Q: The target is a pyridoxamine 5'-phosphate oxidase family protein from Ilumatobacter.

Target sequence: MNDIEDLGNSTCWSLLRQTPVGRIALQGGDDIEVFPVNFVVDHGSVVFRTGAGTKLRLAEDGQRATFEADRVDDTSQLVWSVVLKGPVAVVRGRSAIVDTFDVDISTWHAGPKPTYVRLTPDVVTGRRFAPDPQLP

Starting binder: MEHVETLTSRLGVRVSAYYDPAERQLVGVITPAASEGSPEDAVTKRVPYDPETDDIDDVYLQFKDAYMAARRARRAR

Here is the predicted structure of the unmutated complex.
């Protein structure tokens, strides 16, 4: 396996701006729940849409979650992965909603009355490496 | 129509909301930030609204959806 490069904070945020899809992991009872999200970077945080029936309960104010996004760069063949850890909160109130007008979040399917959730990380970690060509 | 409020995003997108009691609608006029567009690019969206039963946050989310659709169309031209 090639050496793994630890990425600086600004590189992590730059890489996240290049991909529209990540996944969020939350504690749900005794299990960790993992689901994909369309997201955008917004002022040192990530914002994503969820359906109204999908969990605001997963996003109780201050609950910690882990977000991850990764990509294989087609040109360099390098793989990068960025992990964000921190509290999540539902975006509520007209002023907070209007602040989201600065960013366009593509949607796979939001259903009626979509909800915006923000993860504000206190831990940012990034890795970049070349995949081992000997692996299956 | 009665002006309800004007709110501005961090980058300067302006959302002016009006209530139309005859049609029972909130009307949003959303003007792009000066860095991104001009006043003639403003988007108007009408949303049915009952102040006794409806959540105004849901209306503002519909204003956002209309604004983003128009912004995408403008950028594609």

A: All structures and binding changes here are computed predictions, not laboratory observations.

Q: Ile56, in the binder's helix, rests against the target's Arg94. Is I56M predicted to let the binder engage the target more strongly?

A: No, about as strongly, so the starting design remains the baseline. Methionine meets the same arginine, and the binder's Asp57 gains a hydrogen bond to its backbone. Either hydrophobic side chain seems adequate here.

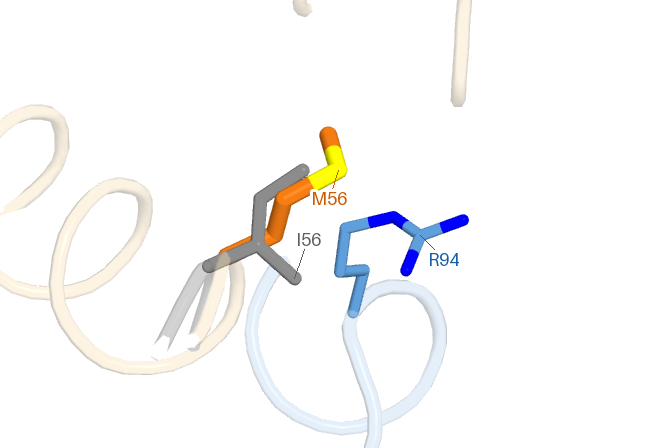
I56M beside Arg94, with the old side chain gray, the new one orange and target residues blue. Each close-up shows one of several predicted models, with close polar atoms joined by dashes; a bond that most other predictions lack is treated as absent in the text.

Q: In the same helix, Leu61 touches the target's Ile97 and Tyr116, while Met68 touches its Phe101, Val103 and Asp104. After L61F and M68Q, is the binder expected to attach better?

A: Yes, it is predicted to attach better, and both edits enter the baseline. Phe61 offers the same partners a broader surface, while Gln68 hydrogen-bonds to the backbone of the target's Phe101 and Val103. An amide suits exposed loop backbone, though either edit could account for the gain.

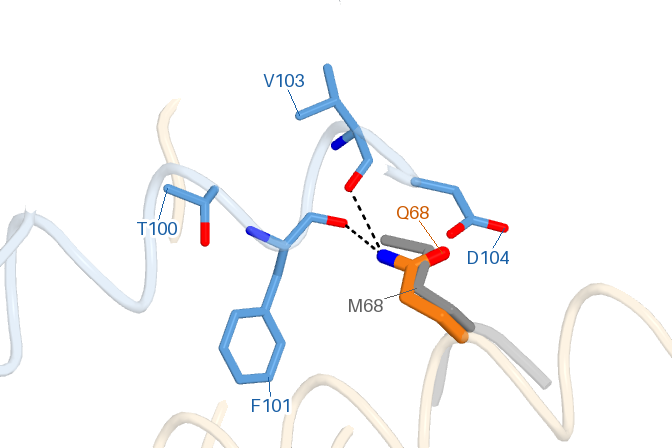
M68Q with the target's Thr100, Phe101, Val103 and Asp104.

Q: Ser9, on the binder's first strand, touches the target's Val98 and hydrogen-bonds to its Asp102. The helix's Asp65 only grazes the target. Suppose we make S9N and D65E: predicted gain, loss or no real change?

A: A predicted loss, so neither is kept. Asn9 adds a hydrogen bond to Val98's backbone, and Glu65 stays peripheral. However, the binder's Arg10 and Leu11 lose backbone hydrogen bonds to the target's Asp99 and Asp102. The larger asparagine may unsettle that loop.

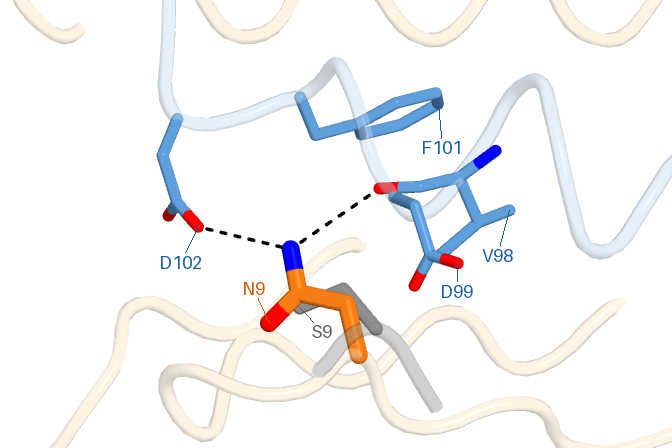
S9N with the target's Val98, Asp99, Phe101 and Asp102.

Q: The binder's Leu11 lies against the target's Asp102, bonding through the backbone, and Phe61 covers the target's Ile97 and Tyr116. Is L11R with F61Y predicted to be affinity-enhancing, affinity-reducing or affinity-neutral?

A: Affinity-reducing in the model, and the baseline stands. Arg11 keeps leucine's contacts without forming a salt bridge. Tyr61 keeps its partners and hydrogen-bonds to the backbone of the target's Val91. These contacts do not explain the decline.

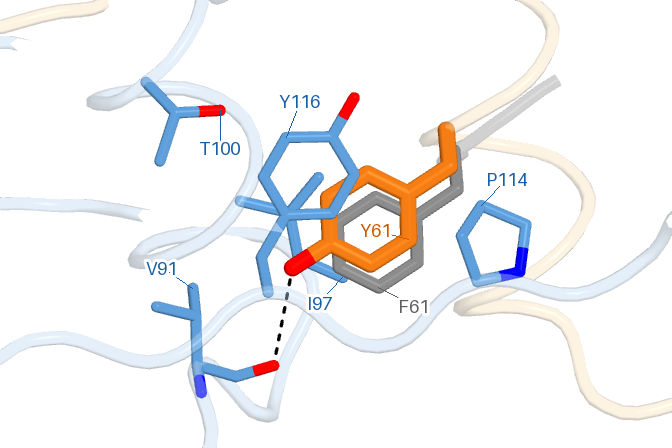
F61Y with the target's Val91, Ile97 and Tyr116.

Q: Lys64, in the binder's helix, sits against the target's Thr100, Phe101 and Tyr116 and hydrogen-bonds to the backbone of Thr100 and Val103. Where is K64L predicted to land relative to the baseline?

A: Above it, so K64L is carried forward. Leucine gives up the hydrogen bonds but keeps the three neighbors, and the binder's Gln68 now reaches the target's Ile105. Burying a charge between aromatic rings probably costs more than lysine's bonds repay.

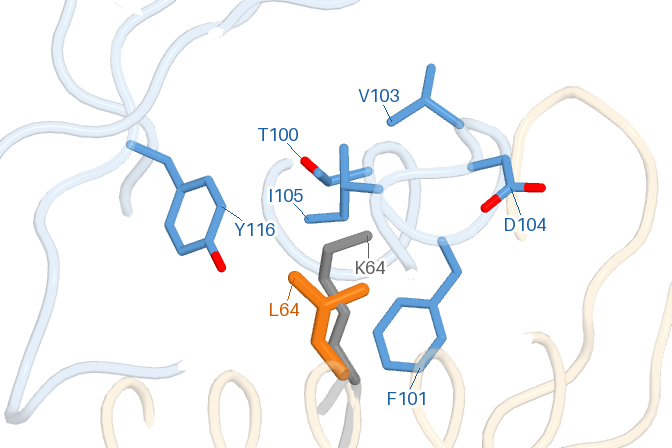
K64L with the target's Thr100, Phe101, Val103 and Tyr116.

Q: On the binder's first strand, Leu7 touches the target's Arg94 and Val98. Gln68 hydrogen-bonds to the target backbone at Val103, Ile105 and Ser106. Does L7Y with Q68F enhance predicted binding?

A: No, it sharply reduces predicted binding, and both are dropped. Tyr7 additionally reaches the target's Ser95, and Phe68 meets its Phe101, Ile105 and Tyr116. Phenylalanine cannot replace glutamine's hydrogen bonds, a plausible cause, although the bulkier Tyr7 may contribute.

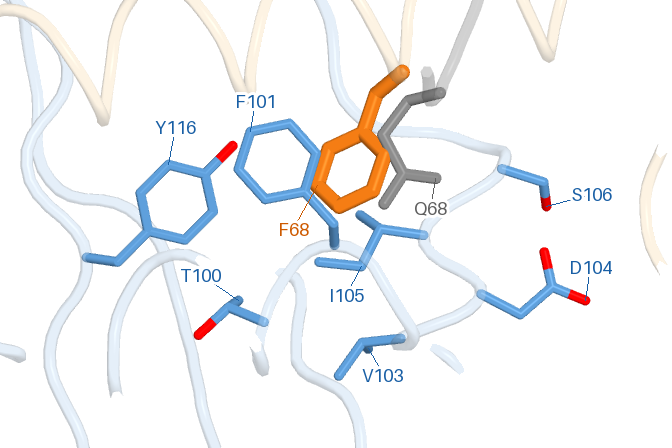
Q68F with the target's Phe101, Val103, Ile105, Ser106 and Tyr116.

Q: Gly12, on the binder's second strand, just brushes the target's Asp102. The helix's Asp57 hydrogen-bonds to the backbone of the target's Gly93 and touches its Ile97. Should G12K and D57W let the binder engage more strongly?

A: No, far less strongly by prediction, and the baseline holds. The model finds no reliable arrangement for the complex, so new contacts cannot be read. Tryptophan might crowd the target, or losing glycine might strain the binder where its strand leaves the loop.

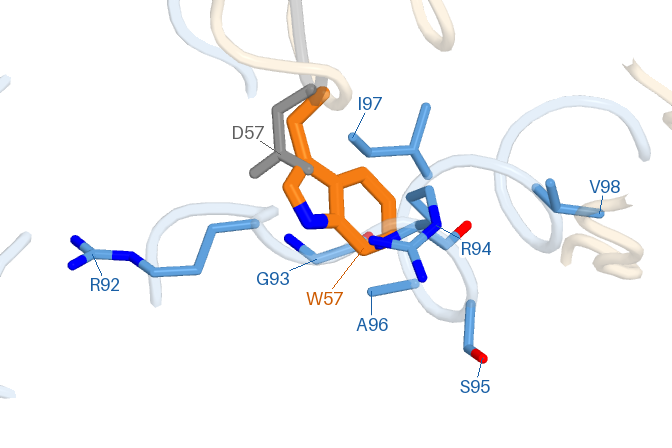
D57W overlaid on the baseline's pose, near the target's Gly93, Arg94 and Ile97.

Q: Glu5, on the binder's first strand, lies along the target's Arg94 and forms a salt bridge with it. After E5D, is the binder expected to attach better?

A: No, about as before in the prediction, so Glu5 stays. The shorter aspartate keeps the salt bridge but loses the close packing, suggesting that the extra length matters little.

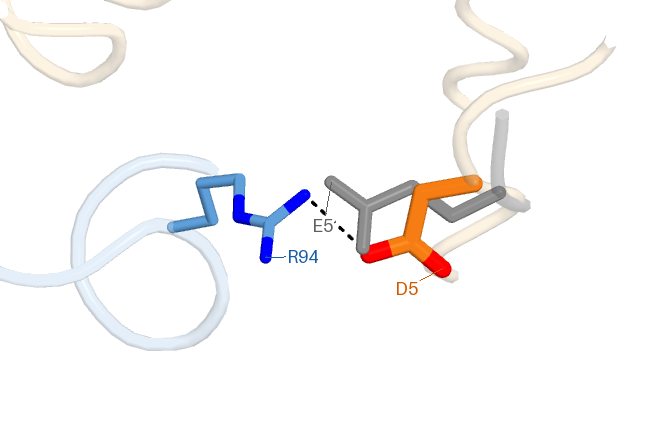
E5D beside the target's Arg94.

Q: Back at the binder's Ile56, against the target's Arg94, suppose we make I56V. Predicted gain, loss or no real change?

A: No real change is predicted, and Ile56 stays. Valine still reaches the arginine. With methionine also tolerated, this position seems indifferent to modest changes in hydrophobic size.

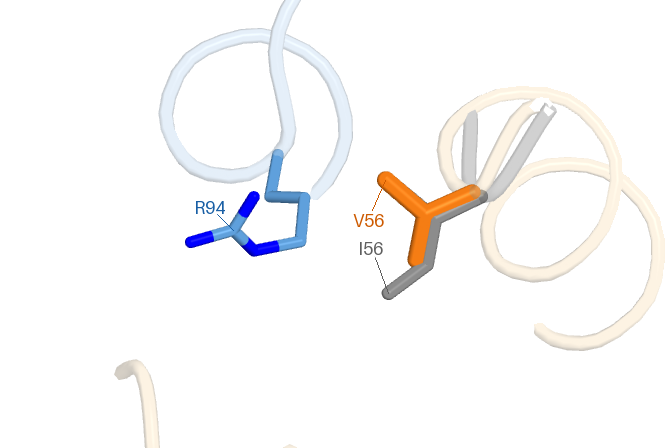
I56V beside the target's Arg94.

Q: The binder's Leu64 nestles among the target's Thr100, Phe101 and Tyr116. How would the model categorize L64R: affinity-enhancing, affinity-reducing or affinity-neutral?

A: Strongly affinity-reducing, as computed, so leucine remains. Arginine keeps those neighbors and hydrogen-bonds to Thr100. However, the binder's Phe61 loses Tyr116, and its Arg10 and Leu11 lose backbone bonds to the target's Asp102. As with lysine, a long charged side chain seems poorly suited to this site.

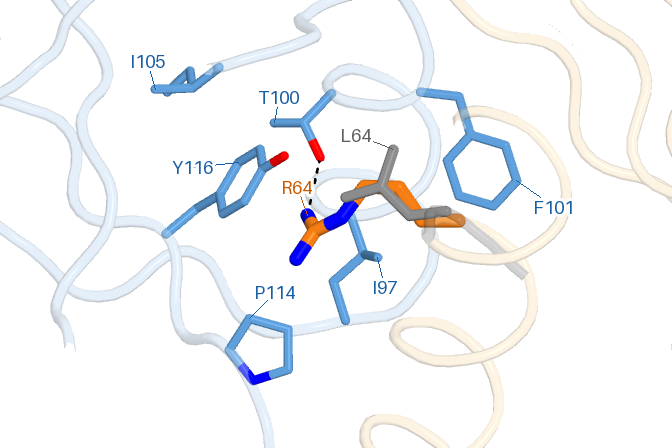
L64R with the target's Thr100, Phe101 and Tyr116.

Q: The binder's Leu7 meets the target's Arg94 and Val98, and Gln68 bonds to the target's loop from Val103 to Ser106. Where is L7M with Q68S predicted to land relative to the baseline?

A: Below it, and neither is retained. Met7 adds contact with the target's Ser95, but Ser68 hardly reaches the loop, and the binder's Arg71 and Arg72 lose contacts with Ser106. Serine is polar but probably too short, though the methionine's effect cannot be separated.

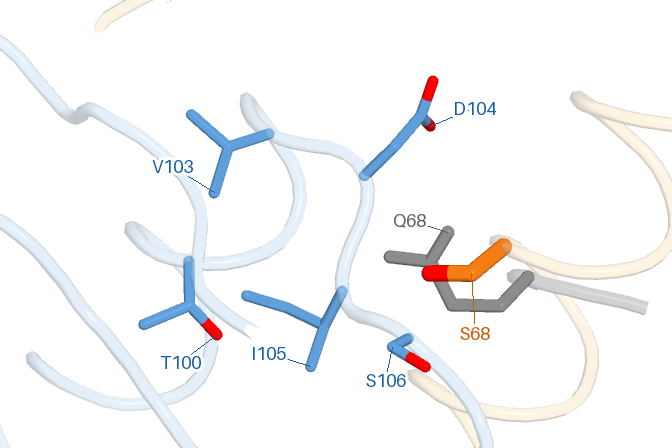
Q68S with the target's Val103, Ile105 and Ser106.

Q: Phe63, in the binder's helix, leans on the target's Phe101. Does F63I enhance predicted binding?

A: No, it reduces predicted binding, so Phe63 stays. Isoleucine still touches Phe101, but the binder's Gln68 loses the target's Ile105, and its Asp58 loses a salt bridge to the target's Lys113. The aromatic ring may help seat the whole helix.

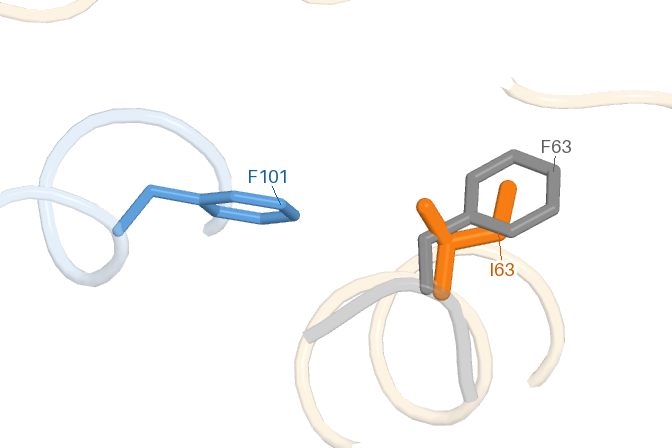
F63I beside the target's Phe101.

Q: The binder's Asp57 touches the target's Gly93 and Ile97, hydrogen-bonding to Gly93's backbone. Is D57N predicted to let the binder engage more strongly?

A: No, less strongly, and the baseline is unchanged. Asparagine keeps Ile97 but leaves Gly93, bonding to the backbone of the target's Arg94 instead. The two side chains are similar in size, so charge probably matters: a carboxylate suits the start of a helix, where backbone NH groups are exposed.

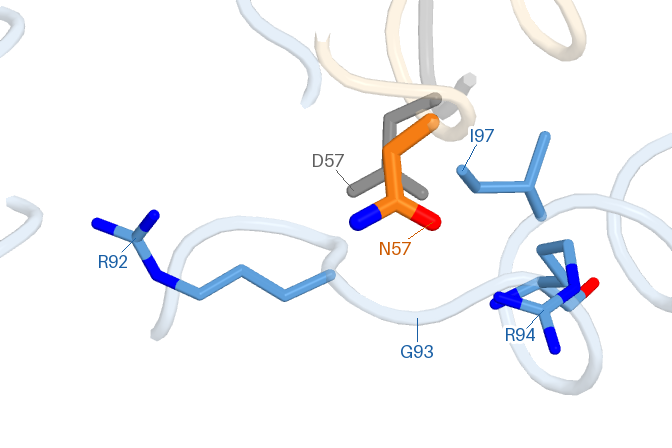
D57N with the target's Gly93, Arg94 and Ile97.

Q: Val13, on the binder's second strand, touches the target's Phe101. The helix's Tyr60 spans the target's Arg94, Ile97 and Val98. After V13Y and Y60Q, is the binder expected to attach better?

A: No, it is predicted to attach far less well, so both are discarded. Tyr13 adds the target's Asp102, Gln60 loses Val98, and the binder's Arg71 loses hydrogen bonds to the target backbone. Thinner hydrophobic cover at position 60 or crowding at 13 could be responsible.

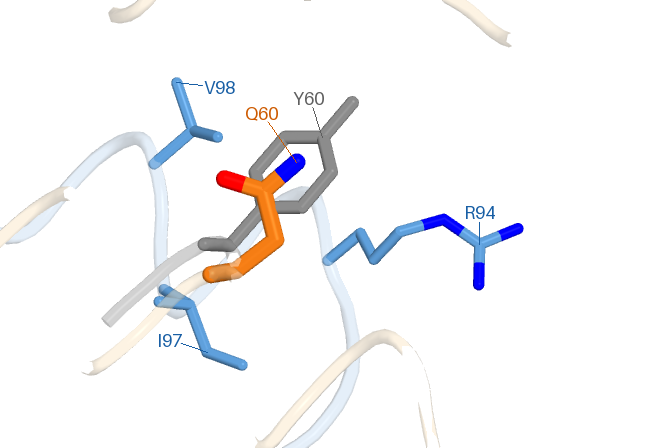
Y60Q with the target's Arg94, Ile97 and Val98.

Q: Ser16, on the binder's second strand, has no lasting target contact, while the helix's Tyr67 touches the target's Phe101. Suppose we make S16D and Y67V: predicted gain, loss or no real change?

A: A predicted gain, and both join the baseline. Asp16 also makes no lasting contact, and Val67 still touches Phe101. A compact side chain might fit better around that ring, but the contacts offer no clear explanation, and neither edit is tested alone.

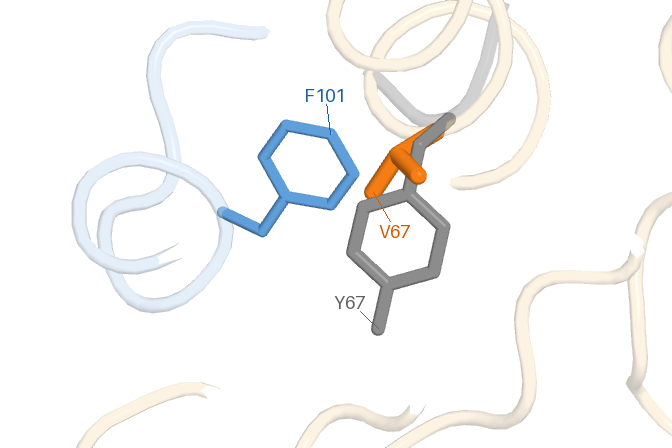
Y67V beside the target's Phe101.

Q: The binder's Phe61 covers the target's Ile97 and Tyr116, and its Arg72 touches the target's Ser106 and hydrogen-bonds to its backbone. Is F61A with R72Y predicted to be affinity-enhancing, affinity-reducing or affinity-neutral?

A: Strongly affinity-reducing in the model, so neither is kept. Ala61 scarcely reaches its former partners. Tyr72 trades Ser106 for the target's Trp108, and the binder's Gln68 also loses its bond to Ser106. Both the uncovered hydrophobic patch and the lost loop bonds may contribute.

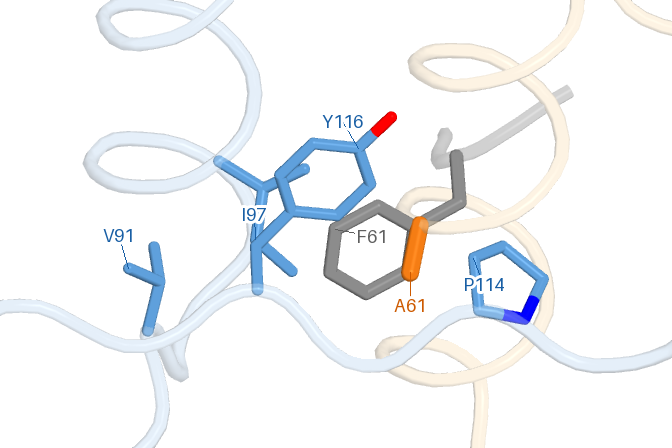
F61A with the target's Ile97, Pro114 and Tyr116.

Q: Which design comes out best overall?

A: The one carrying S16D, L61F, K64L, Y67V and M68Q. It is predicted to bind far better than the start, with a confidently modelled interface.

Final binder: MEHVETLTSRLGVRVDAYYDPAERQLVGVITPAASEGSPEDAVTKRVPYDPETDDIDDVYFQFLDAVQAARRARRAR

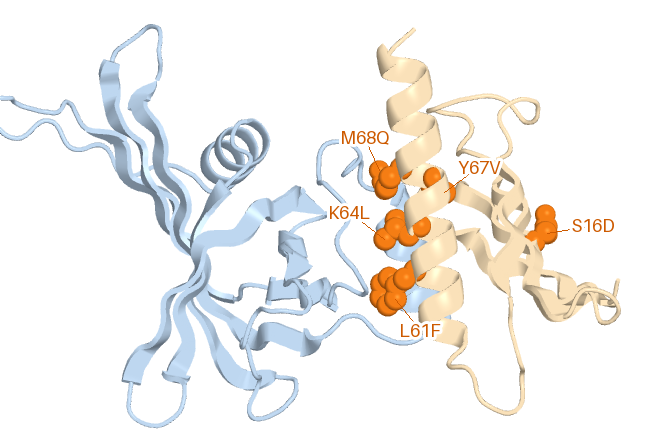
The final complex, with the target pale blue, the binder pale orange and side chains that differ from the start as orange spheres.

Q: What does this target want from a binder?

A: The predictions favor hydrophobic cover over the target's Ile97, Val98, Phe101 and Tyr116. The binder's Val13, Val15, Ile30, Phe63, Leu64 and Val67 surround Phe101, while Leu7, Tyr60 and Phe61 cover the rest. Single edits support leucine over lysine or arginine at 64, and phenylalanine over isoleucine at 63.

Around that core, they favor polar groups that reach the target's backbone: Asp57 at Gly93, and Gln68, Arg71 and Arg72 along the stretch from Phe101 to Ser106. The binder's loop at Arg10 and Leu11 keeps backbone bonds to the target's Asp99 and Asp102. Near the target's Arg94, either acid serves at binder position 5, and several hydrophobic residues serve at 56.

The predictions argue against a positive charge at 64 or neutralizing Asp57. Less certainly, since the evidence comes from paired edits, they disfavor shrinking the rings at 60 and 61, or replacing Gln68 with something short or nonpolar. An added hydrogen bond alone does not ensure better predicted binding.